The target is an MmcQ/YjbR family DNA-binding protein from Propionibacteriales.

Target sequence: MSDSAPSTTELIMDLLARVRRICHSLPEVTERGDDTIAFSVHGRGFAVFWPDWFSDPRPSVWCKAPPGVQEELIEADPERFFRPAWHSRFGWIGVRLEPPPAPDDWSELTAMLETAYRLVAPKKLTRQPPPRE

Starting nanobody (VHH), numbered sequentially along the chain: QVQLQESGGGLVQAGGSLRLSCTYSGQTFTILDLGWFRQAPGKERETVATISTRDGSTQYADAVKGRFTISRDNAKDTVYLEMNSLKPEDTAVYYCASVAKDSSDIYGRNWGQGTQVTVSS

Folding the sequences together gives this model.
């Protein structure tokens, strides 16, 4: 029993804060929820933070992925990547955040969230800025 | 927006039974999953049982398999947890939860207020 682990709640809050920072760095992103946080742009969802999932107590992010990428990621690293529930979301990928991601894994998740955003954002938001360099 | 209200908790002796009920409402949402969770003092909230609204499939925590049954009555917008062969370690606050999405495919989880179950030896 881990009642002295002060930090399952603290770890989840820290993971969420990092996901929030990434998502809110993108133009016109809004969020909704209290323990699960859904991120959207102009009313279109592209990512959801889960502090736990019903059958899996580990925190995760679900996000939209380009066609074919879901299967590639799961095959390459099934410990980190999984098929999220509810088939109505074509091509969404689940990303486990426990154990907590290493810095390179955070860079990868950042790129994935940026891609998810671009898949749903209005084209005026995706045409404007040059890529950061 | 999805509102959940639990009832049916109480004090029961070990070996006894209780039936928890949870009514849900939220006309603008599609309910995807319903479940029961529990939290004992000083412990993490844990999944007890879930039921999918799509196909009725269920899952149970190992600690409750064979003793607890989740079911749903669509006509009454109610999910139940039938608890048999109760043990003192089942003592906890039991929460109903739903996973739902709105018309923009934005997902969310909603919790009830909780109902106390106390199993005395």
């Amino acid at each position: 029993m881990s009642d002295s682990a002060p930090s399952t709640t603290e770890l989840i809050m820290d993971l969420l804060a990092r996901v929030r920072r990434i998502c809110h760095s993108l133009p016109e992103v809004t969020e909704r929820g209290d323990d699960t946080i859904a991120f959207s742009v102009h009313g279109r969802g592209f990512a959801v933070f889960w502090p736990d999932w019903f059958s899996d107590p580990r925190p995760s992010v679900w996000c939209k992925a380009p066609p074919g990428v879901q299967e590639e990621l799961i095959e390459a690293d099934p410990e980190r990547f999984f098929r999220p529930a509810w088939h109505s979301r074509f091509g969404w990928i689940g990303v486990r955040l426990e154990p907590p991601p290493a810095p390179d894994d955070w860079s990868e998740l950042t790129a994935m969230l940026e891609t998810a955003y671009r898949l749903v954002a209005p084209k005026k938001l995706t045409r404007q800025p040059p890529p950061r360099e | 927006q999805v509102q959940l209200q639990e009832s049916g908790g109480g004090l029961v002796q070990a070996g006894g039974s209780l039936r928890l009920s949870c009514t849900y409402s939220g006309q603008t949402f599609t309910i995807l999953d319903l479940g029961w969770f529990r939290q004992a003092p000083g412990k993490e909230r844990e999944t007890v049982a879930t039921i999918s609204t799509r196909d009725g499939s269920t899952q149970y925590a190992d600690a409750v398999k064979g003793r607890f049954t989740i079911s749903r009555d669509n006509a009454k917008d109610t999910v139940y947890l039938e608890m048999n062969s109760l043990k003192p370690e089942d003592t906890a606050v039991y929460y109903c939860a739903s996973v739902a999405k709105d018309s923009s495919d934005i997902y969310g989880r909603n919790w009830g207020q909780g109902t106390q179950v106390t199993v005395s030896s």

All structures and effects on binding described here are computed, and none has been measured.

Step 1, T50I+Y107L, is strongly disfavored by the calculation relative to the starting design, which serves as the reference (the best design so far). In the reference, binder Thr50 in CDR2 lies against target Phe54, and binder Tyr107 in CDR3 against target Trp86. The variant cannot be placed on the target with confidence. Removing an aromatic ring beside Trp86 is a plausible cause, but the bulkier isoleucine at 50 may also contribute.

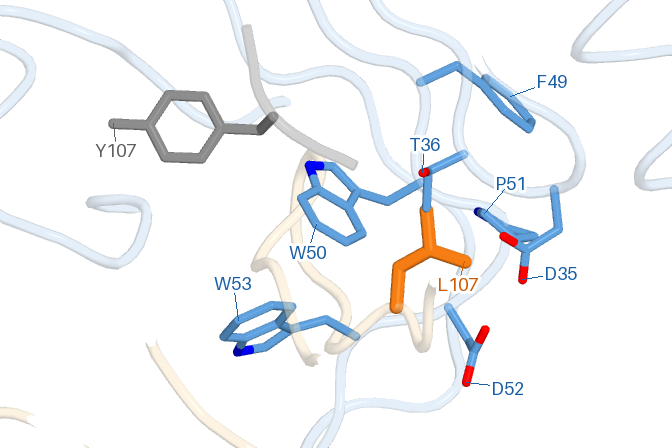
Close-up of Y107L, overlaid on the reference pose, with the old side chain in gray, the new one in orange, and target residues including Asp35, Trp50 and Trp53 in blue. These views use one predicted model apiece and draw its polar contacts as dashes; the text goes by what most predictions agree on, which may be fewer bonds.

Step 2, R109N, is predicted to be severely damaging. Binder Arg109 in CDR3 forms salt bridges with target Asp35 and Asp52, and its backbone hydrogen-bonds to target Thr36. With asparagine, no reliable binding mode emerges. A short, neutral amide presumably cannot replace a long, positive side chain between these carboxylates.

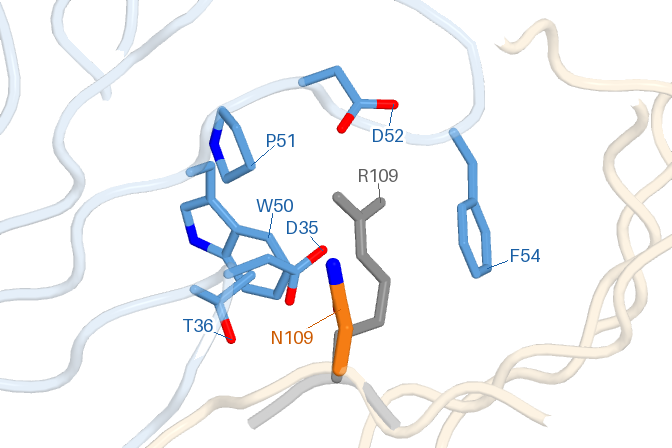
R109N overlaid on the reference pose, near target Asp35, Thr36, Trp50 and Asp52.

In step 3, I106M+Y107A is far inferior by the score. The binder's CDR3 normally rests Ile106 on target Arg32 and Tyr107 on target Trp86, whereas the variant's placement is uncertain. Alanine gives up nearly all of the tyrosine's packing surface, which could explain the result, although its effect cannot be separated from that of the methionine.

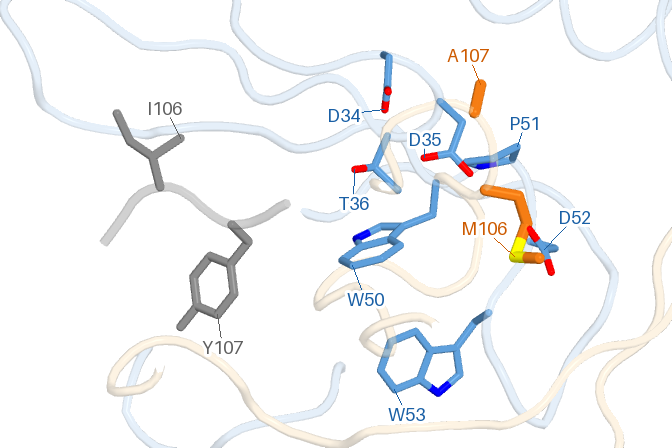
I106M+Y107A overlaid on the reference pose, with target Asp35, Thr36, Trp50 and Trp53.

Step 4, D105G, is predicted to be tolerated, with essentially no change. Binder Asp105 in CDR3 has no consistent partner, and the glycine only grazes target His87. The nanobody does shift: its Ile106 leaves target Arg32 for Ala38, Val48 and Trp92, while its Asp33 loses contact with target Trp86. These gains and losses may cancel. The substitution is not carried forward.

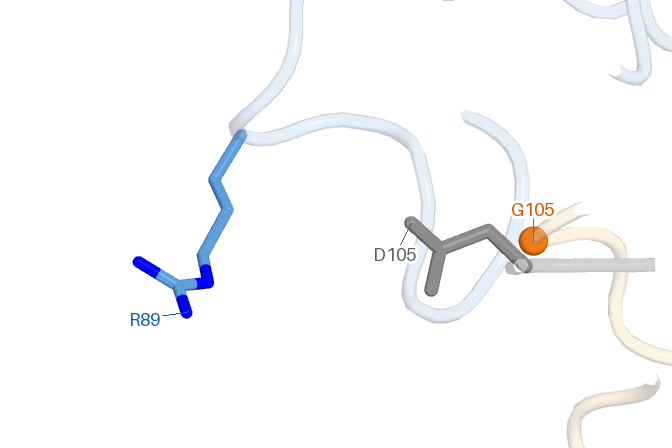
D105G shown with target Arg89.

Step 5 introduces G108R, which is expected to reduce affinity sharply. Binder Gly108 in CDR3 makes only marginal contact with target Thr36, and the arginine variant has no dependable pose. So faint a contact does not explain the loss. The loop may need glycine's small size or backbone freedom to position its neighbors at 107 and 109.

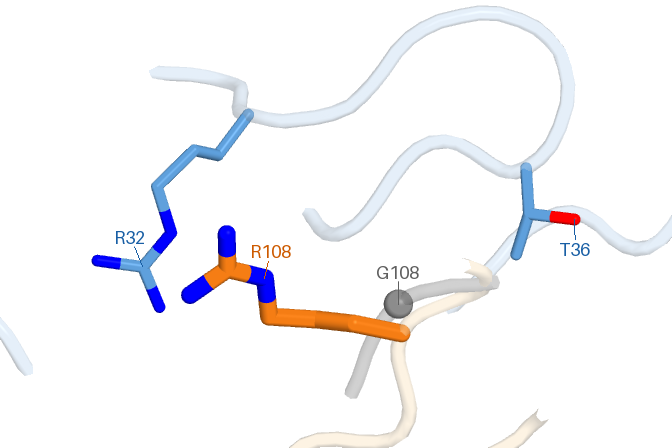
G108R shown with target Arg32 and Thr36.

Step 6, I106L+R109Q, is computed to be highly unfavorable. In the reference, binder Ile106 meets target Arg32 and binder Arg109 pairs with target Asp35 and Asp52; the variant's contacts cannot be assigned reliably. Glutamine can donate hydrogen bonds but has no charge to offer the aspartates. Given step 2, it is the likelier cause, though the leucine is not tested alone.

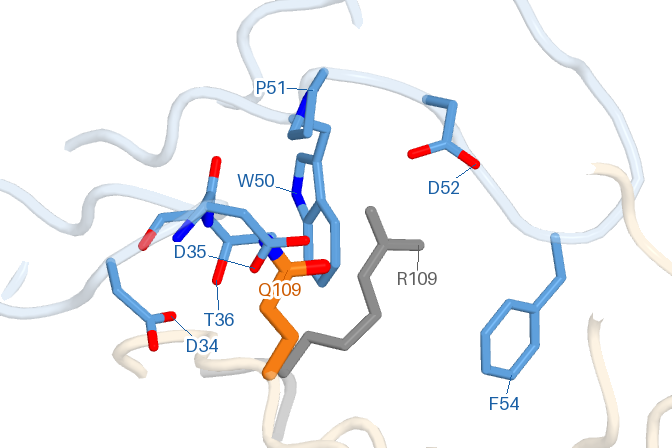
R109Q overlaid on the reference pose, near target Asp34, Asp35, Thr36 and Asp52.

The calculation also heavily disfavors R109Y in step 7. The salt bridges from binder Arg109 to target Asp35 and Asp52 are no longer possible, and the complex becomes poorly defined. Tyrosine is large and carries a hydroxyl, so size and hydrogen-bonding capacity appear insufficient at this acidic site. The starting design is still the reference.

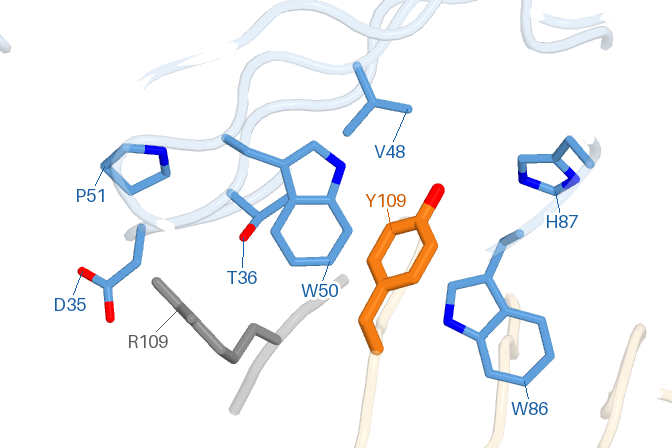
R109Y shown with target Asp35, Thr36, Trp50 and Trp86.

Step 8, L32F+Y107F, is superior by the score and becomes the reference. Binder Leu32 in CDR1 packs against target Trp86, whereas its replacement, Phe32, only brushes it. In CDR3, Phe107 keeps the tyrosine's contact with Trp86 and adds both packing and a backbone hydrogen bond to target His87. The nanobody shifts, taking its Ile106 from target Arg32 to the more hydrophobic Ala38, Val48 and Trp92. A similar move brings no predicted gain in step 4, so it is probably not the whole explanation. The tyrosine hydroxyl seems dispensable when the ring is kept, but neither substitution can be credited separately.

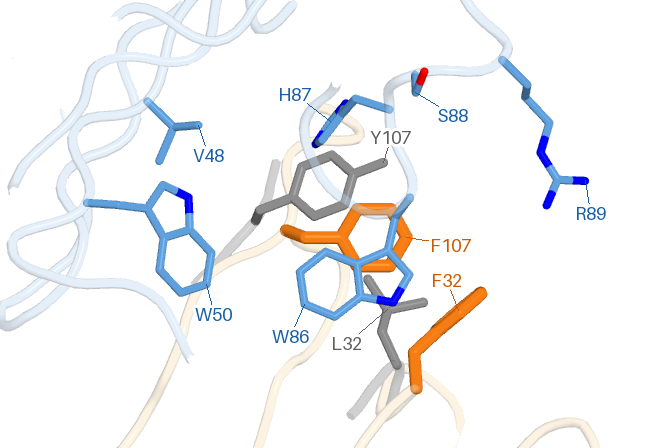
L32F+Y107F shown with target Val48, Trp50, Trp86 and His87.

In step 9, D33N is predicted to be very damaging. Binder Asp33 in CDR1 sits against target Trp86 in this reference, and the asparagine variant yields no trustworthy placement. The substitution removes a negative charge while nearly preserving shape. Since Asp33 makes no salt bridge to the target, the contacts do not account for the size of the effect.

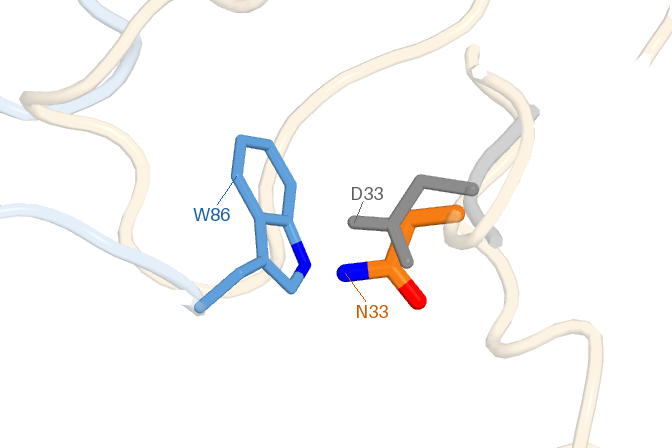
D33N overlaid on the reference pose, beside target Trp86.

Step 10, I106V+F107S, is expected to reduce affinity greatly. Binder Ile106 now nestles against target Ala38, Gly45, Val48 and Trp92, while binder Phe107 engages target Trp86 and His87. The variant has no well-defined binding mode. Valine shortens one side chain and serine replaces the other with a small polar group, so lost hydrophobic surface in CDR3 is a reasonable explanation.

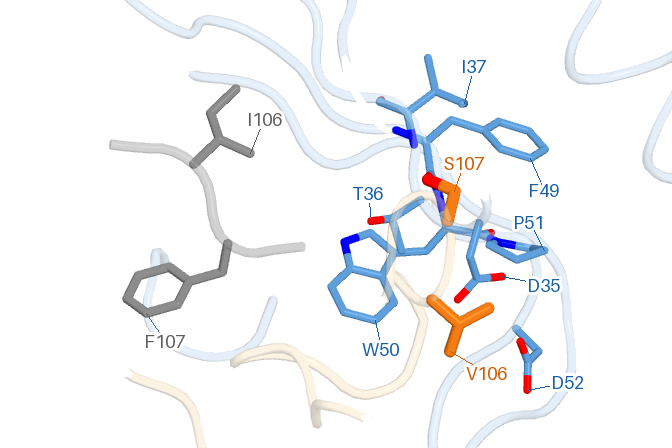
I106V+F107S overlaid on the reference pose, with target Asp35, Thr36, Phe49 and Trp50.

Step 11, R109K, is much inferior by the score. Besides its salt bridges to target Asp35 and Asp52 and its backbone hydrogen bond to Thr36, binder Arg109 now lies against target Trp50. Lysine keeps the positive charge, yet the variant cannot be positioned reliably. This suggests that the site needs arginine's reach and flat guanidinium group, which can donate hydrogen bonds in several directions and rest on an aromatic ring.

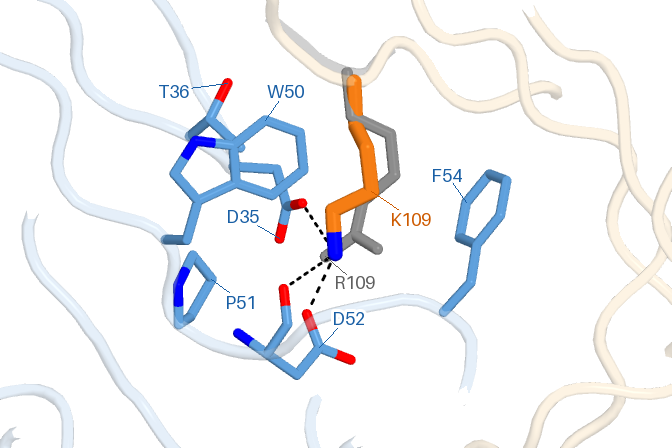
R109K shown with target Asp35, Trp50, Asp52 and Phe54.

In step 12, S103W+S104D is computed to be very unfavorable. In the binder's CDR3, Ser103 lightly touches target Arg32 and Gly43, while Ser104 hydrogen-bonds to Arg32 and pairs backbone to backbone with target Gly45. No convincing pose is found for the variant. Aspartate could in principle pair with Arg32, but a loop lying this close to the target's backbone may not accommodate tryptophan's bulk, the added charge, or both.

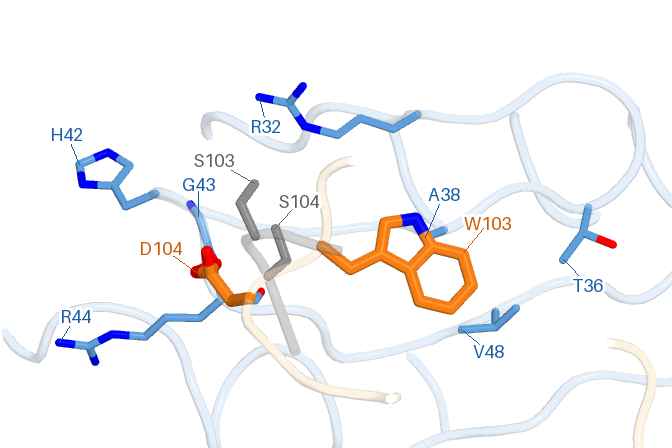
S103W+S104D shown with target Arg32, His42, Gly43 and Arg44.

Step 13, G108T+R109Y, is strongly disfavored by the calculation. Binder Gly108 skims target Thr36 and Trp50, next to the salt bridges made by Arg109, and the variant's position is again unresolved. R109Y alone gives a large predicted loss in step 7, and a branched threonine in place of the flexible glycine does not rescue it. The step 8 design remains the reference.

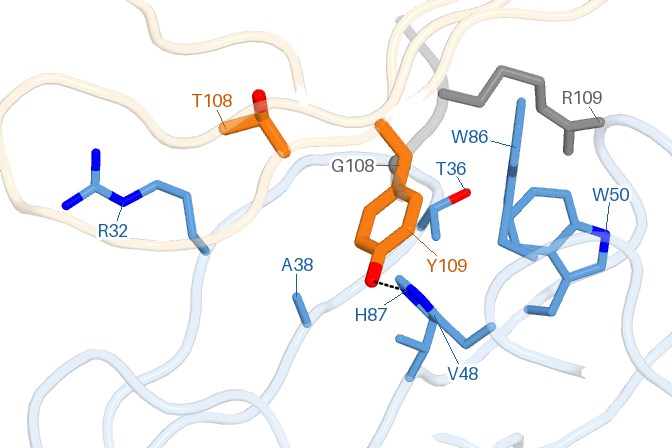
G108T+R109Y shown with target Arg32, Thr36, Trp50 and Trp86.

Step 14, V99A, is predicted to be advantageous and is carried forward. Binder Val99 in CDR3 contacts target Trp50 and Trp86; alanine, in a shifted pose, contacts Trp50, Trp53 and Phe54. CDR1 gains packing, with binder Phe32 reaching target Trp53 and Trp62 and binder Thr30 reaching Trp86. In exchange, the binder loses the hydrogen bond from its Glu44 to target Thr8, the salt bridge from its Asp102 to target Arg32, and the contact of its Ile106 with target Ala38. The smaller side chain probably lets the nanobody settle more closely against the target's aromatic residues, outweighing those losses.

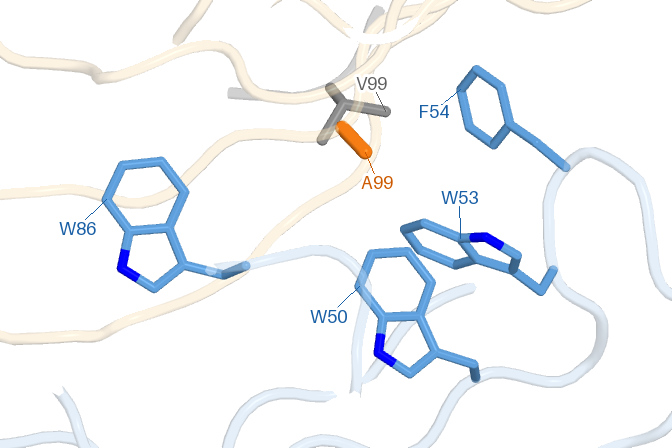
V99A shown with target Trp50, Trp53, Phe54 and Trp86.

In step 15, F32L+K101R is inferior by the score and is not kept. Binder Phe32 now touches target Trp50, Trp53, Trp62 and Trp86, of which leucine retains only Trp86. In CDR3, Lys101 lies along target Trp86, whereas arginine finds no lasting partner. Binder Thr30 also loses Trp86, although binder Asp105 gains a salt bridge with target Lys64. Thinner packing against the tryptophans is the likely cost, and both substitutions may share in it.

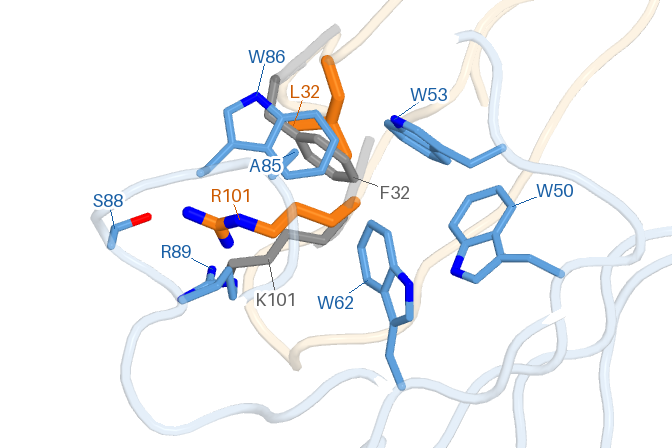
F32L+K101R shown with target Trp50, Trp53, Trp62 and Trp86.

Step 16, G35R+R54Y, is expected to reduce affinity, so the reference stands. Binder Gly35 in CDR1 scarcely reaches target Phe54, while arginine packs against it. In CDR2, tyrosine keeps the contact of binder Arg54 with target Trp86 and adds target Arg89. Binder Arg109 also gains packing on target Thr36 and a hydrogen bond to the Asp52 backbone. However, target Phe54 loses its contact with binder Asp33 and its backbone hydrogen bond with framework Thr47, and binder Thr30 leaves Trp86. The new contacts may come at the expense of a better existing fit around Phe54.

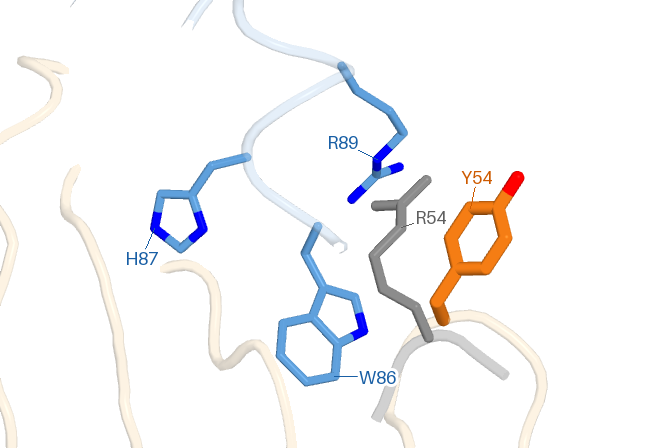
R54Y shown with target Trp86, His87 and Arg89.

Step 17, D33N+K101T, is favored by the calculation and becomes the reference. Both binder positions keep their partners: Asn33 lies against target Trp53 and Phe54, and Thr101 against target Trp86. Elsewhere, binder Ala97 gains contact with target Phe54, binder Phe107 regains Trp86, and binder Asp105 forms a salt bridge with target Lys64, while binder Ala99 loses Trp50. D33N alone is strongly disfavored in step 9, where position 33 faces Trp86. Its different surroundings after V99A, the accompanying K101T, or both may explain the contrast. A substitution's predicted effect in one background need not carry over to another.

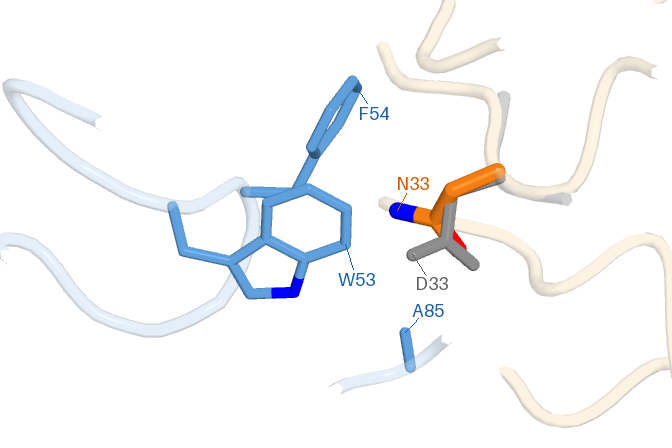
D33N shown with target Trp53, Phe54 and Ala85.

The best design overall is that of step 17, carrying L32F+D33N+V99A+K101T+Y107F. It is far superior to the starting nanobody by the score, and its interface is predicted with confidence.

Final sequence: QVQLQESGGGLVQAGGSLRLSCTYSGQTFTIFNLGWFRQAPGKERETVATISTRDGSTQYADAVKGRFTISRDNAKDTVYLEMNSLKPEDTAVYYCASAATDSSDIFGRNWGQGTQVTVSS

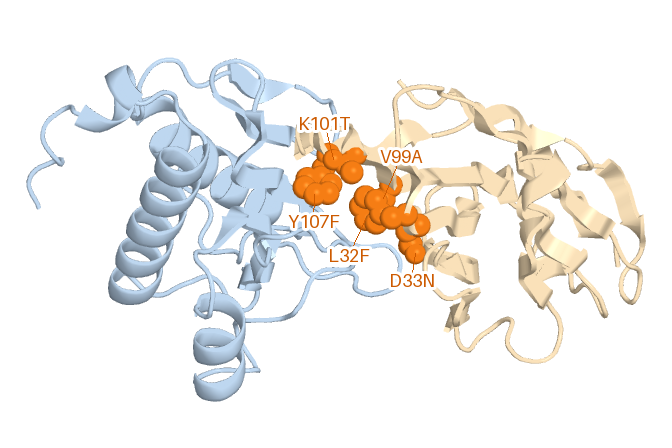
The whole final complex, with the target in pale blue, the binder in pale orange, and side chains that differ from the start as orange spheres.

Against this target, the predictions favor a binder that combines a charged anchor with close packing on aromatic residues. The anchor is binder Arg109, which bridges target Asp35 and Asp52 and rests on Trp50 and Phe54, while framework Trp111 also hydrogen-bonds to Asp35. Every replacement tried for this arginine, even lysine, comes with a large predicted loss.

For packing, the favored design has phenylalanine at binder positions 32 and 107, which between them cover target Val48, Trp53, Trp62, Ala85, Trp86 and Trp92. A small alanine is preferred to valine at 99, the only gain traced to a single substitution. Neutral, polar Asn33 and Thr101 are supported as a pair in that background. Target Phe54 is surrounded by binder Asn33, Phe37, Thr47, Thr50, Ala97 and Ala99, so the framework carries part of the interface too. Along CDR3, Ser104 hydrogen-bonds to the target backbone at Gly43 and Gly45, acidic Asp105 pairs with target Lys64, and hydrophobic Ile106 lies on target Ser40 and Gly43.

The predictions argue against replacing binder Arg109 or putting a large side chain at Gly108. On the evidence of paired substitutions only, they also discourage removing the ring at 107, returning to leucine at 32 once Ala99 is present, adding bulk and charge at Ser103 and Ser104, and disturbing the fit around target Phe54.